The target is a MalT-like TPR region domain-containing protein from an unclassified Erythrobacter.

Target sequence, possibly a single domain: MLARARTASEAGDHRAAARGYYEAADKARSVELLGELAFCLRHGAQHSIESRQMRLALDAAEEAMSVYEQTETGKSLNFANTARLIALAMEGMGRAEEARTYWSEARAIYDLNGVKAGVEECDTHLLGSAN

Starting minibinder sequence: SIKLSPEQKEQLRQLKRRLSRVRERSDDPDFEPFSGDGQGDDFDEREEELLEELNELLDAIAEIIREAQEQ

Computed backbone of the complex, before any changes:
Amino acid sequence: MLARARTASEAGDHRAAARGYYEAADKARSVELLGELAFCLRHGAQHSIESRQMRLALDAAEEAMSVYEQTETGKSLNFANTARLIALAMEGMGRAEEARTYWSEARAIYDLNGVKAGVEECDTHLLGSAN
Amino acid sequence: SIKLSPEQKEQLRQLKRRLSRVRERSDDPDFEPFSGDGQGDDFDEREEELLEELNELLDAIAEIIREAQEQ
Repeated sequence: MLARARTASEAGDHRAAARGYYEAADKARSVELLGELAFCLRHGAQHSIESRQMRLALDAAEEAMSVYEQTETGKSLNFANTARLIALAMEGMGRAEEARTYWSEARAIYDLNGVKAGVEECDTHLLGSAN
Repeated sequence: SIKLSPEQKEQLRQLKRRLSRVRERSDDPDFEPFSGDGQGDDFDEREEELLEELNELLDAIAEIIREAQEQ
């Protein structure tokens, strides 16, 4: 019942954390450090999700995905982790049907790489939204 | 394009290596996003320290690049 992000104090901490990562992302972007940019965007997006700022999370995660599409030649765990963030943000915005595509993509990559916990999380969301 | 002195190239290389280490510490196998119960683990303190170091390294890199652009 007293889960994370349920108090105003915890939500405020996550908002501050997200803002810090987005500021770091701006710095990384300005000096064209794409790996750091995508890293900062993913962590900022996660904190935005925890503070229920789903539009910010979606925008950040989509930019991170765009960076990975430019910098990686295959579908790495970075793609899976980013797709998971997009899916979570979409669900938080009431767009669960759209999120299914991203859960499916993440699941495929987690499965290929033997990341069992990732597959299980994706299945929880895919089964829950099928109805 | 900008031209970097040998000293600036070495400084950037060391700063980029430190950035990689900050990211590796964040990707520790025992570190899972949002998996802690919040009672025995102060994720804010550890992550806050990592974020501070990340920002400091990025500021230092940006400064070196700005200096090279001016000369």

Every structure and outcome here reflects how a prediction model sees the interface, and none comes from an experiment.

Q: Round 1 combines L19H, L51M, N55A and A62W. Binder Leu19 touches target Glu36, Leu51 lies on target Gly20 and Tyr21, Asn55 hydrogen-bonds to target Lys27, and Ala62 grazes target Val31. What happens?

A: Binding is predicted to weaken greatly. The variant cannot be placed reliably, so no contacts explain the loss. The starting design remains the template, the running best on which each round builds. Mutations carry forward only when they improve on it.

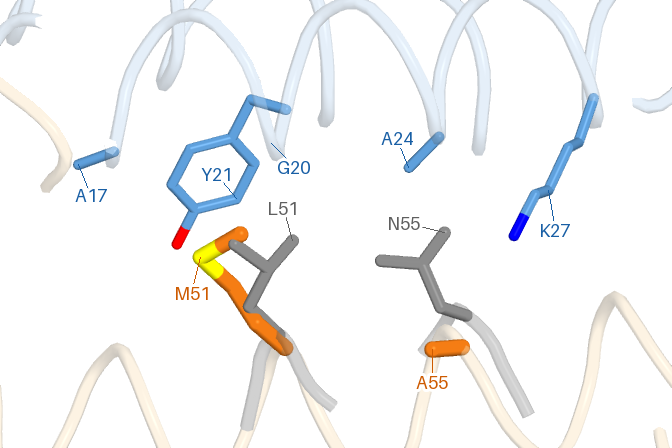
L51M and N55A overlaid on the template's pose near target Gly20, Tyr21 and Lys27, with old side chains gray, new ones orange and target residues blue. Throughout, dashed lines are the polar contacts of just the one model drawn; the text follows the consensus of the predictions, so the two can differ.

Q: Round 2 makes L19M, E47G and L51Q. Besides the same two leucines, this changes binder Glu47, which hydrogen-bonds to target Tyr21 and His47. How does it fare?

A: A large weakening of binding is predicted. Binder Met19 and Gln51 keep the leucines' partners in a shifted pose, but Gly47 retains only a backbone hydrogen bond to target Tyr21. Glycine probably costs both a polar anchor and some helix stability.

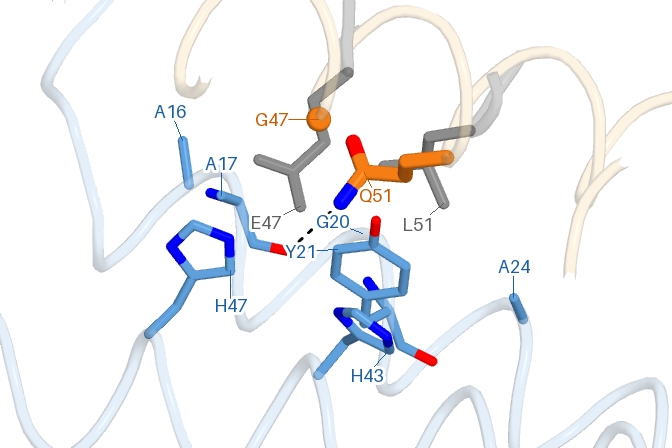
L51Q and E47G beside target Gly20, Tyr21 and His47.

Q: What do R23N, F34D, E47L and N55D do in round 3? Binder Arg23 lies across target Gly35, Glu36 and Phe39, salt-bridging the glutamate. Binder Phe34 grazes target Glu50, while Glu47 and Asn55 supply the hydrogen bonds described above.

A: They are predicted to weaken binding sharply, and no dependable pose emerges. Leucine cannot reproduce glutamate's hydrogen bonds, nor asparagine arginine's salt bridge, so either loss may contribute.

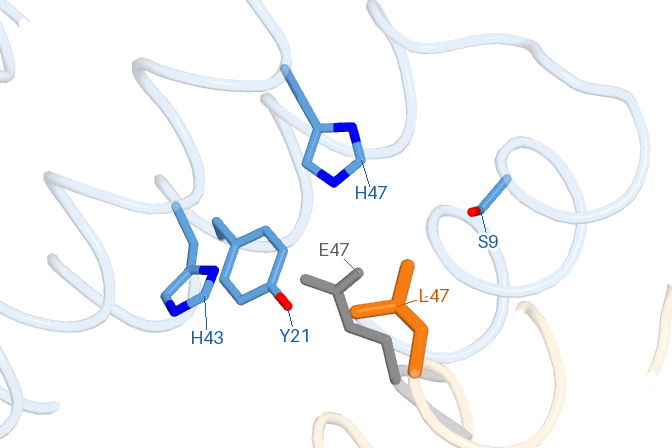
E47L with target Tyr21, His43 and His47.

Q: Round 4 tries L19I, F34L, E47D and I61S, whose old residues meet target Glu36, Glu50, the Tyr21 and His47 pair, and Val31, respectively. What follows?

A: Predicted binding weakens. The binder moves, with Ile19 and Ser61 keeping their partners and Leu34 reaching target Ile49, Glu50 and Leu88. Binder Asp47 bonds to target Tyr21 but misses His47, a loss the new loop contacts may not repay.

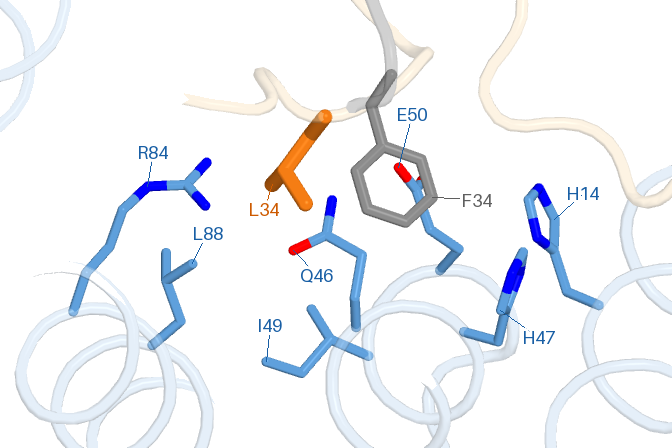
F34L among target Ile49, Glu50 and Leu88.

Q: Round 5 brings D27I, D44R and I61L. Binder Asp27 skims target Phe39, Asp44 in the loop has no lasting partner, and Ile61 rests on target Val31. What is the effect?

A: The set is predicted to weaken binding greatly. In an altered pose, binder Arg44 hydrogen-bonds to the backbone of target Asp13, Leu61 touches target Val31 and Leu33, and Ile27 has no stable contact. These mostly added contacts do not explain the decline.

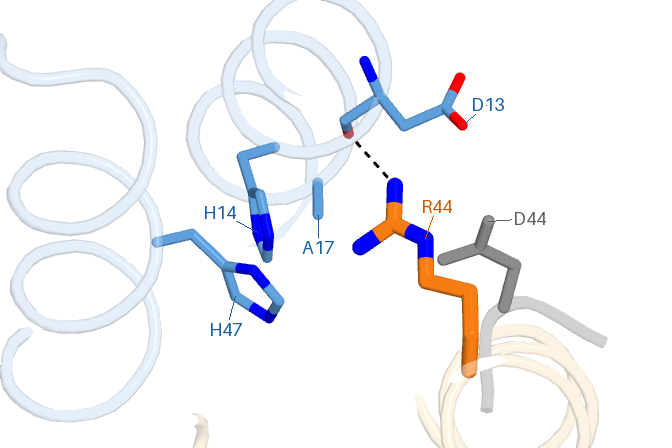
D44R near target Asp13, His14, Ala17 and His47.

Q: How does round 6 go, with L19N, P33S, E47D and L58I? Alongside the contacts of binder Leu19 and Glu47, Pro33 grazes target Gln46, and Leu58 nestles against target Ala24, Lys27 and Ala28.

A: Binding is expected to be far weaker, although binder Asn19 hydrogen-bonds to target Glu36 and Asp47 keeps both its partners. Binder Ile58 trades target Ala24 for Leu33, and its helix neighbours lose packing as the pose changes. Isoleucine's branch near the backbone may fit this surface poorly.

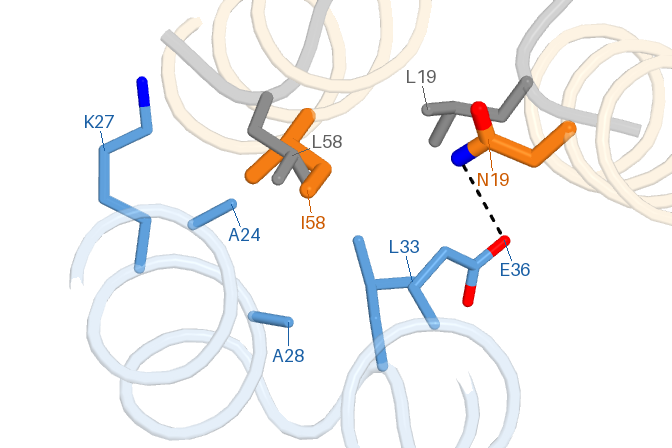
L58I and L19N with target Ala24, Lys27, Leu33 and Glu36.

Q: Round 7 introduces R23L, F34Y, I61L and A62F. These replace the salt bridge to target Glu36, a faint contact with target Glu50, and two residues near target Val31. What results?

A: Modelled binding weakens by a wide margin. The binder shifts, and its Leu23 still touches target Glu36 and Phe39, but the missing charge pair is a plausible cost. Binder Leu61 adds target Leu33, while Tyr34 and Phe62 make little or no contact.

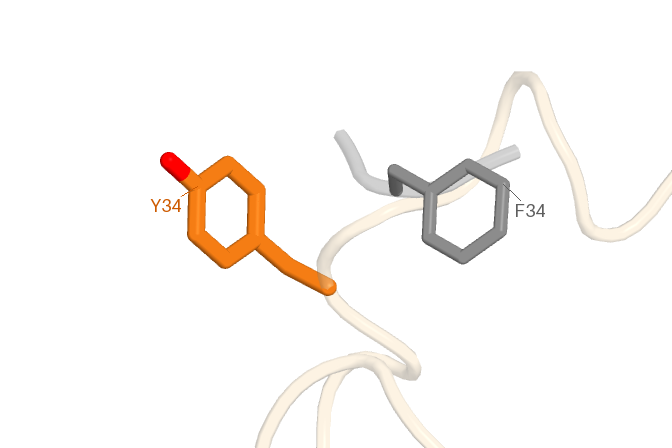
F34Y, with the old binder laid onto the new pose and no target residue close enough to draw.

Q: Round 8 applies L51I, L54H and L58K to the binder's second helix. Its Leu54 touches target Phe39 and Cys40, between the leucines covering target Tyr21 and Ala24. What is the outcome?

A: The trio is predicted to weaken binding severely, leaving no trustworthy pose. Polar histidine and charged lysine probably disrupt a hydrophobic stripe, though no single mutation can be blamed.

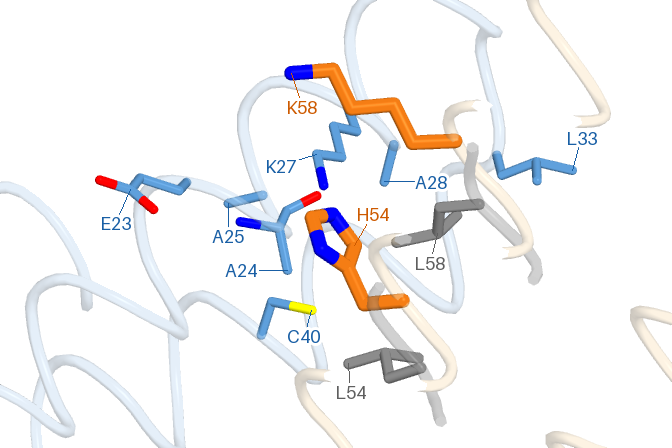
L54H and L58K overlaid on the template's pose near target Ala24, Lys27, Ala28 and Cys40.

Q: What about R23Y, S35W and L51E in round 9? Binder Arg23 pairs with target Glu36, Ser35 has no regular partner, and Leu51 covers target Gly20 and Tyr21.

A: Much weaker binding is predicted. In the rearranged complex, binder Tyr23 touches target Glu36 and Phe39, Trp35 reaches target Gln46, and Glu51 adds a hydrogen bond to the backbone of target Gly20. Losing the salt bridge and putting a charge at a packed site may outweigh these gains.

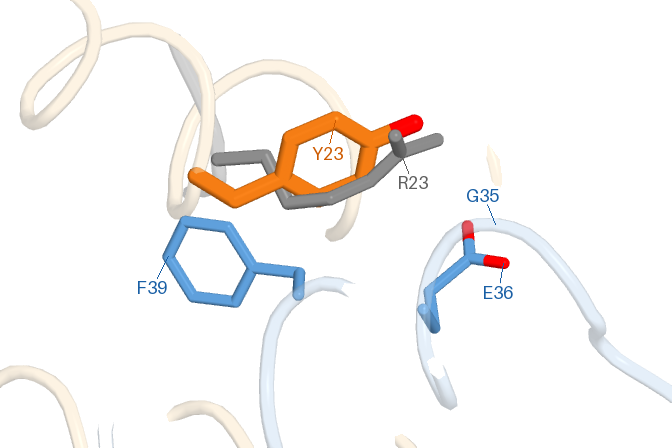
R23Y against target Gly35, Glu36 and Phe39.

Q: Round 10 makes P6A, S26T and F34M. Binder Pro6 has no lasting contact, Ser26 in the first helix touches target Phe39, and Phe34 grazes target Glu50. How does it compare?

A: It is predicted to strengthen binding, and all three mutations enter the template. As the pose adjusts, binder Thr26 touches target Phe39 and His43, Asp27 hydrogen-bonds to that histidine, and Asn55 reaches target Ala24. Binder Ala6 and Met34 have no stable partners. Threonine's extra methyl may suit the two rings, but its effect is not isolated.

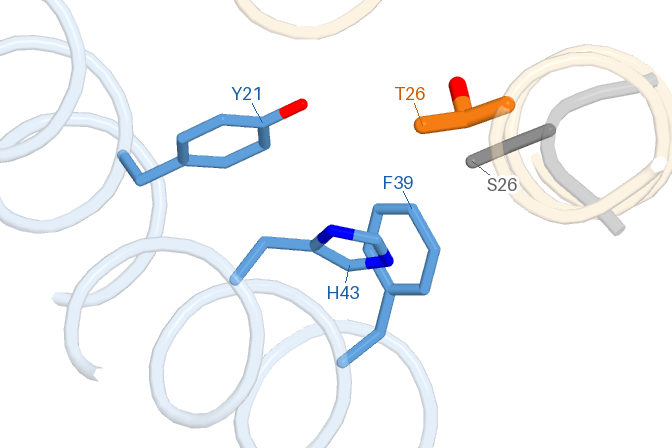
S26T beside target Tyr21, Phe39 and His43.

Q: Round 11 tests L19N, T26Y, N55R and L58Q. The first two sites touch target Glu36, Phe39 and His43, and the others the patch around target Ala24 and Lys27. What happens?

A: Computed binding weakens steeply, and the binder's placement is uncertain. Arginine near target Lys27 could be repelled, and replacing two leucines with amides probably sacrifices hydrophobic packing.

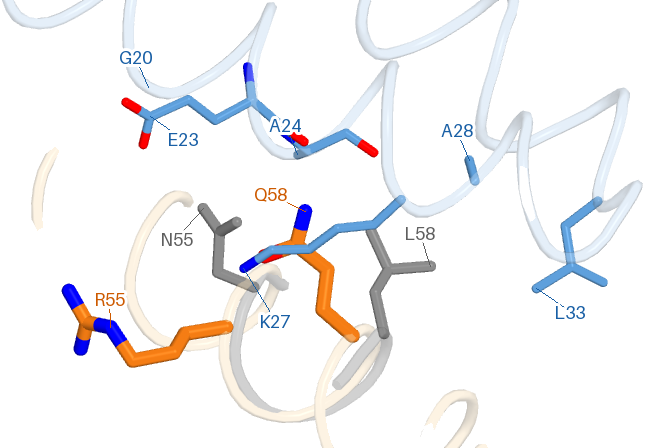
L58Q and N55R overlaid on the template's pose near target Ala24, Lys27 and Ala28.

Q: In round 12, K3P, R18Q and S35E alter binder residues with no persistent target contact. What do they do?

A: They are predicted to weaken binding. None gains a partner, yet the pose moves: binder Phe31 reaches target Arg84 and Tyr110, while binder Asp27 loses its hydrogen bond to target His43. The effect appears to be indirect.

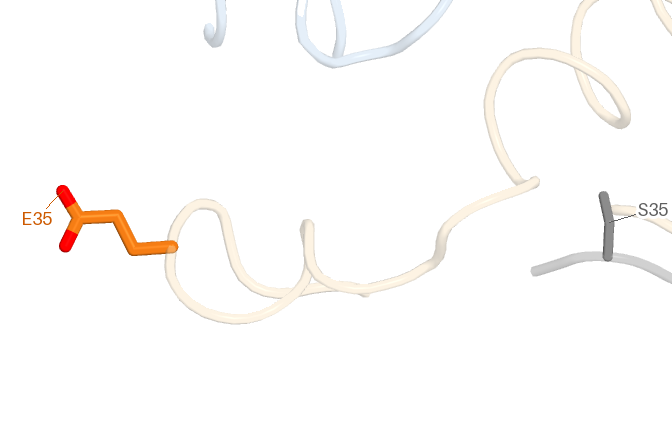
S35E, with the old binder laid onto the new pose and no target residue within drawing range.

Q: Round 13 combines T26S, D41E and F43A. Binder Thr26 touches target Phe39 and His43. In the binder's loop, Asp41 has no fixed partner and Phe43 leans on target Ala17 and His47. What follows?

A: The prediction is weaker binding. Binder Ser26 keeps only target Phe39, neither new loop residue holds a contact, and binder Asp27 again loses its bond to target His43. Trimming either the threonine or the aromatic ring could be responsible.

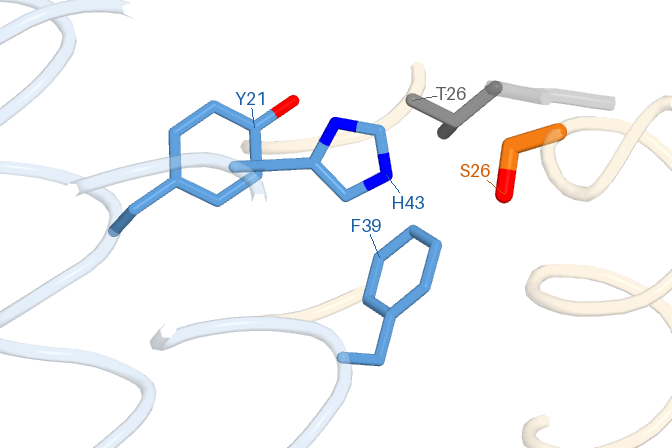
T26S with target Tyr21, Phe39 and His43.

Q: What comes of L54I, N55D and I65Q in round 14? Binder Leu54 now touches target Ala24 and Cys40, Asn55 meets target Ala24 and Lys27, and Ile65 rests on target Val31.

A: Binding is predicted to weaken greatly, despite a salt bridge from binder Asp55 to target Lys27. Binder Ile54 moves to target Phe39, and Gln65 stays on target Val31. Positions 54 and 55 both leave target Ala24, suggesting that a charge pair cannot replace close packing here.

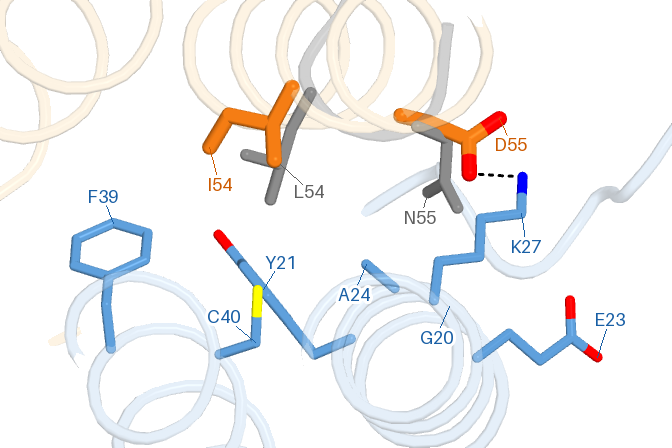
N55D and L54I near target Ala24, Lys27, Phe39 and Cys40.

Q: Round 15 brings L19H, S20N, R23K and D27W. Binder Leu19 and Arg23 share target Glu36, and Ser20 lacks a partner. Binder Asp27 salt-bridges target Arg42 and hydrogen-bonds to target His43. How does it fare?

A: Predicted binding becomes far weaker. Binder His19 hydrogen-bonds to target Glu36, and Lys23 preserves the salt bridge. Binder Trp27 lies on target Phe39 and His43, where it gives up aspartate's polar bonds and may crowd binder Thr26, which leaves that phenylalanine.

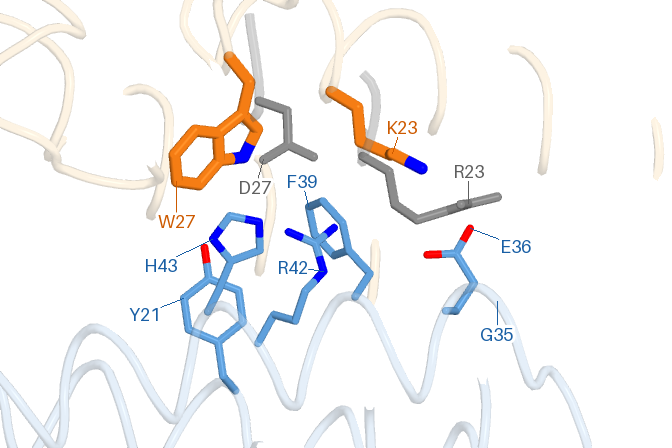
D27W and R23K with target Glu36, Phe39, Arg42 and His43.

Q: Round 16 tries R23Y, Q39W and E47F. Binder Arg23 meets target Glu36 and Phe39, Gln39 has no regular contact, and Glu47 bonds to target Tyr21 and His47. What is the effect?

A: These aromatics are predicted to weaken binding drastically, with no reliable pose to inspect. As in round 3, removing polar anchors from both helices is a likely cause.

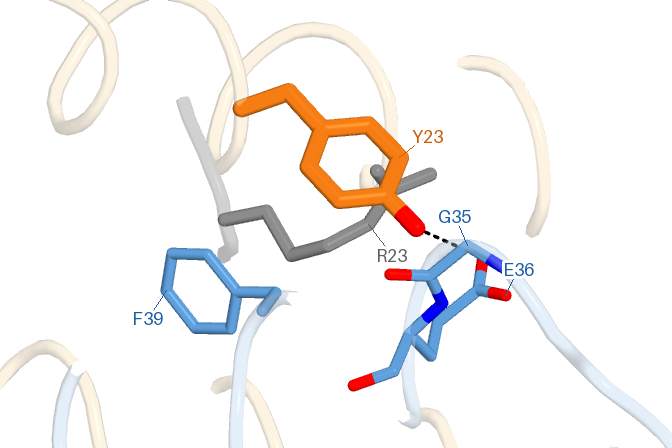
R23Y near target Gly35, Glu36 and Phe39.

Q: Round 17 applies L19M, F31M, N55I and I61V. Binder Leu19 touches target Glu36, Phe31 has no lasting partner, Asn55 meets target Ala24 and Lys27, and Ile61 now touches target Leu33. What results?

A: Binding is predicted to strengthen, so all four join the template. Binder Met19 adds target Leu33, Val61 spans target Val31 and Leu33, and Met31 stays unengaged. Binder Ile55 loses the hydrogen bond but lies against target Ala24 and Lys27, whose methyl group and long carbon chain may favor a nonpolar neighbour. The credit belongs to the set.

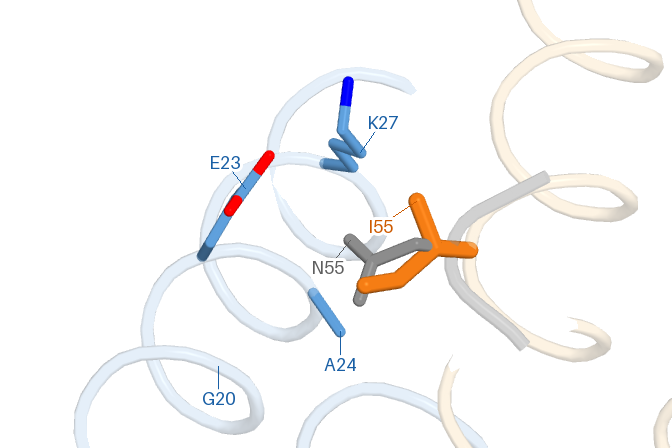
N55I against target Gly20, Glu23, Ala24 and Lys27.

Q: Round 18 makes Q14S, E48A and L54M. Of these binder sites, only Leu54 has a consistent contact, with target Phe39. How does it compare?

A: Predicted binding is essentially unchanged, and the template stays. Binder Met54 keeps target Phe39 and adds Glu36, so the site seems to tolerate a flexible hydrophobic side chain.

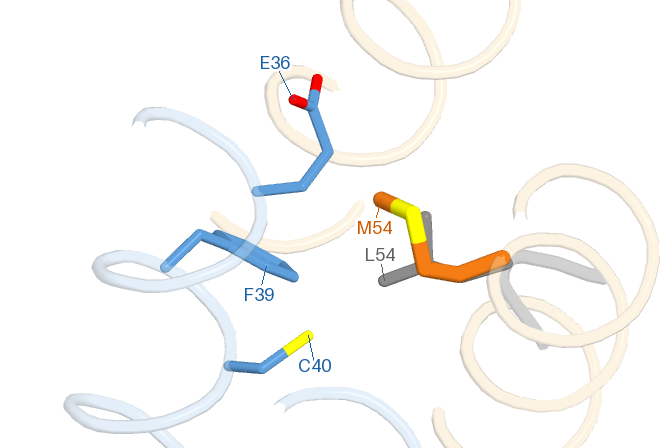
L54M beside target Glu36, Phe39 and Cys40.

Q: What do K16L, M19Q, F43D and L58M do in round 19? Binder Lys16 and Met19 share target Leu33, Phe43 covers target Ala17 and His47, and Leu58 touches target Ala24, Lys27, Ala28 and Glu36.

A: They are predicted to weaken binding greatly and are dropped. Without a credible pose the cause is unclear, though making two hydrophobic contact residues polar may contribute.

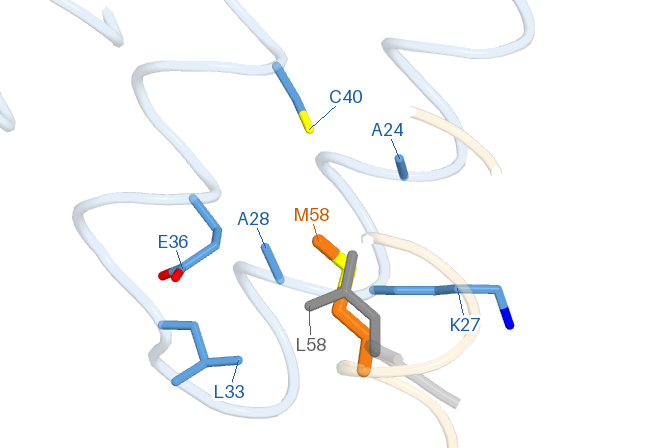
L58M among target Ala24, Lys27, Ala28 and Glu36.

The best design comes from round 17 and is predicted to bind far more strongly than the start. It carries P6A, L19M, S26T, F31M, F34M, N55I and I61V, and its interface is modelled with confidence.

Final sequence: SIKLSAEQKEQLRQLKRRMSRVRERTDDPDMEPMSGDGQGDDFDEREEELLEELIELLDAVAEIIREAQEQ

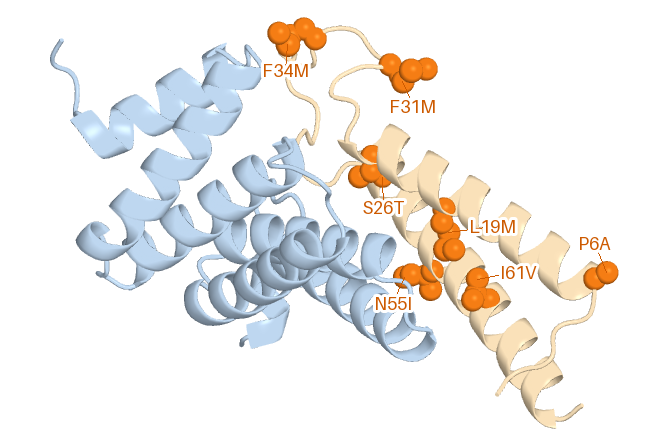
The whole final complex, with the target pale blue, the binder pale orange and side chains that differ from the start as orange spheres.

The predictions favor a hydrophobic stripe along the binder's second helix: Leu51 on target Gly20 and Tyr21, leucine or methionine at 54 on target Phe39, Ile55 and Leu58 around target Ala24 and Lys27, and Val61 and Ile65 by target Val31. Binder Met19 on target Leu33, a compact Thr26 on target Phe39 and an aromatic Phe43 on target Ala17 and His47 extend this packing.

They also favor charged anchors around it: binder Arg23 to target Glu36, Asp27 to target Arg42 and His43, and Glu47 to target Tyr21 and His47. Binder Asp59, never mutated, pairs with target Lys27. Because mutations come in groups, each preference is an inference, but predicted binding suffers in designs that replace the anchors, put polar residues in the stripe, or place bulky aromatics at binder positions 23, 26 or 27.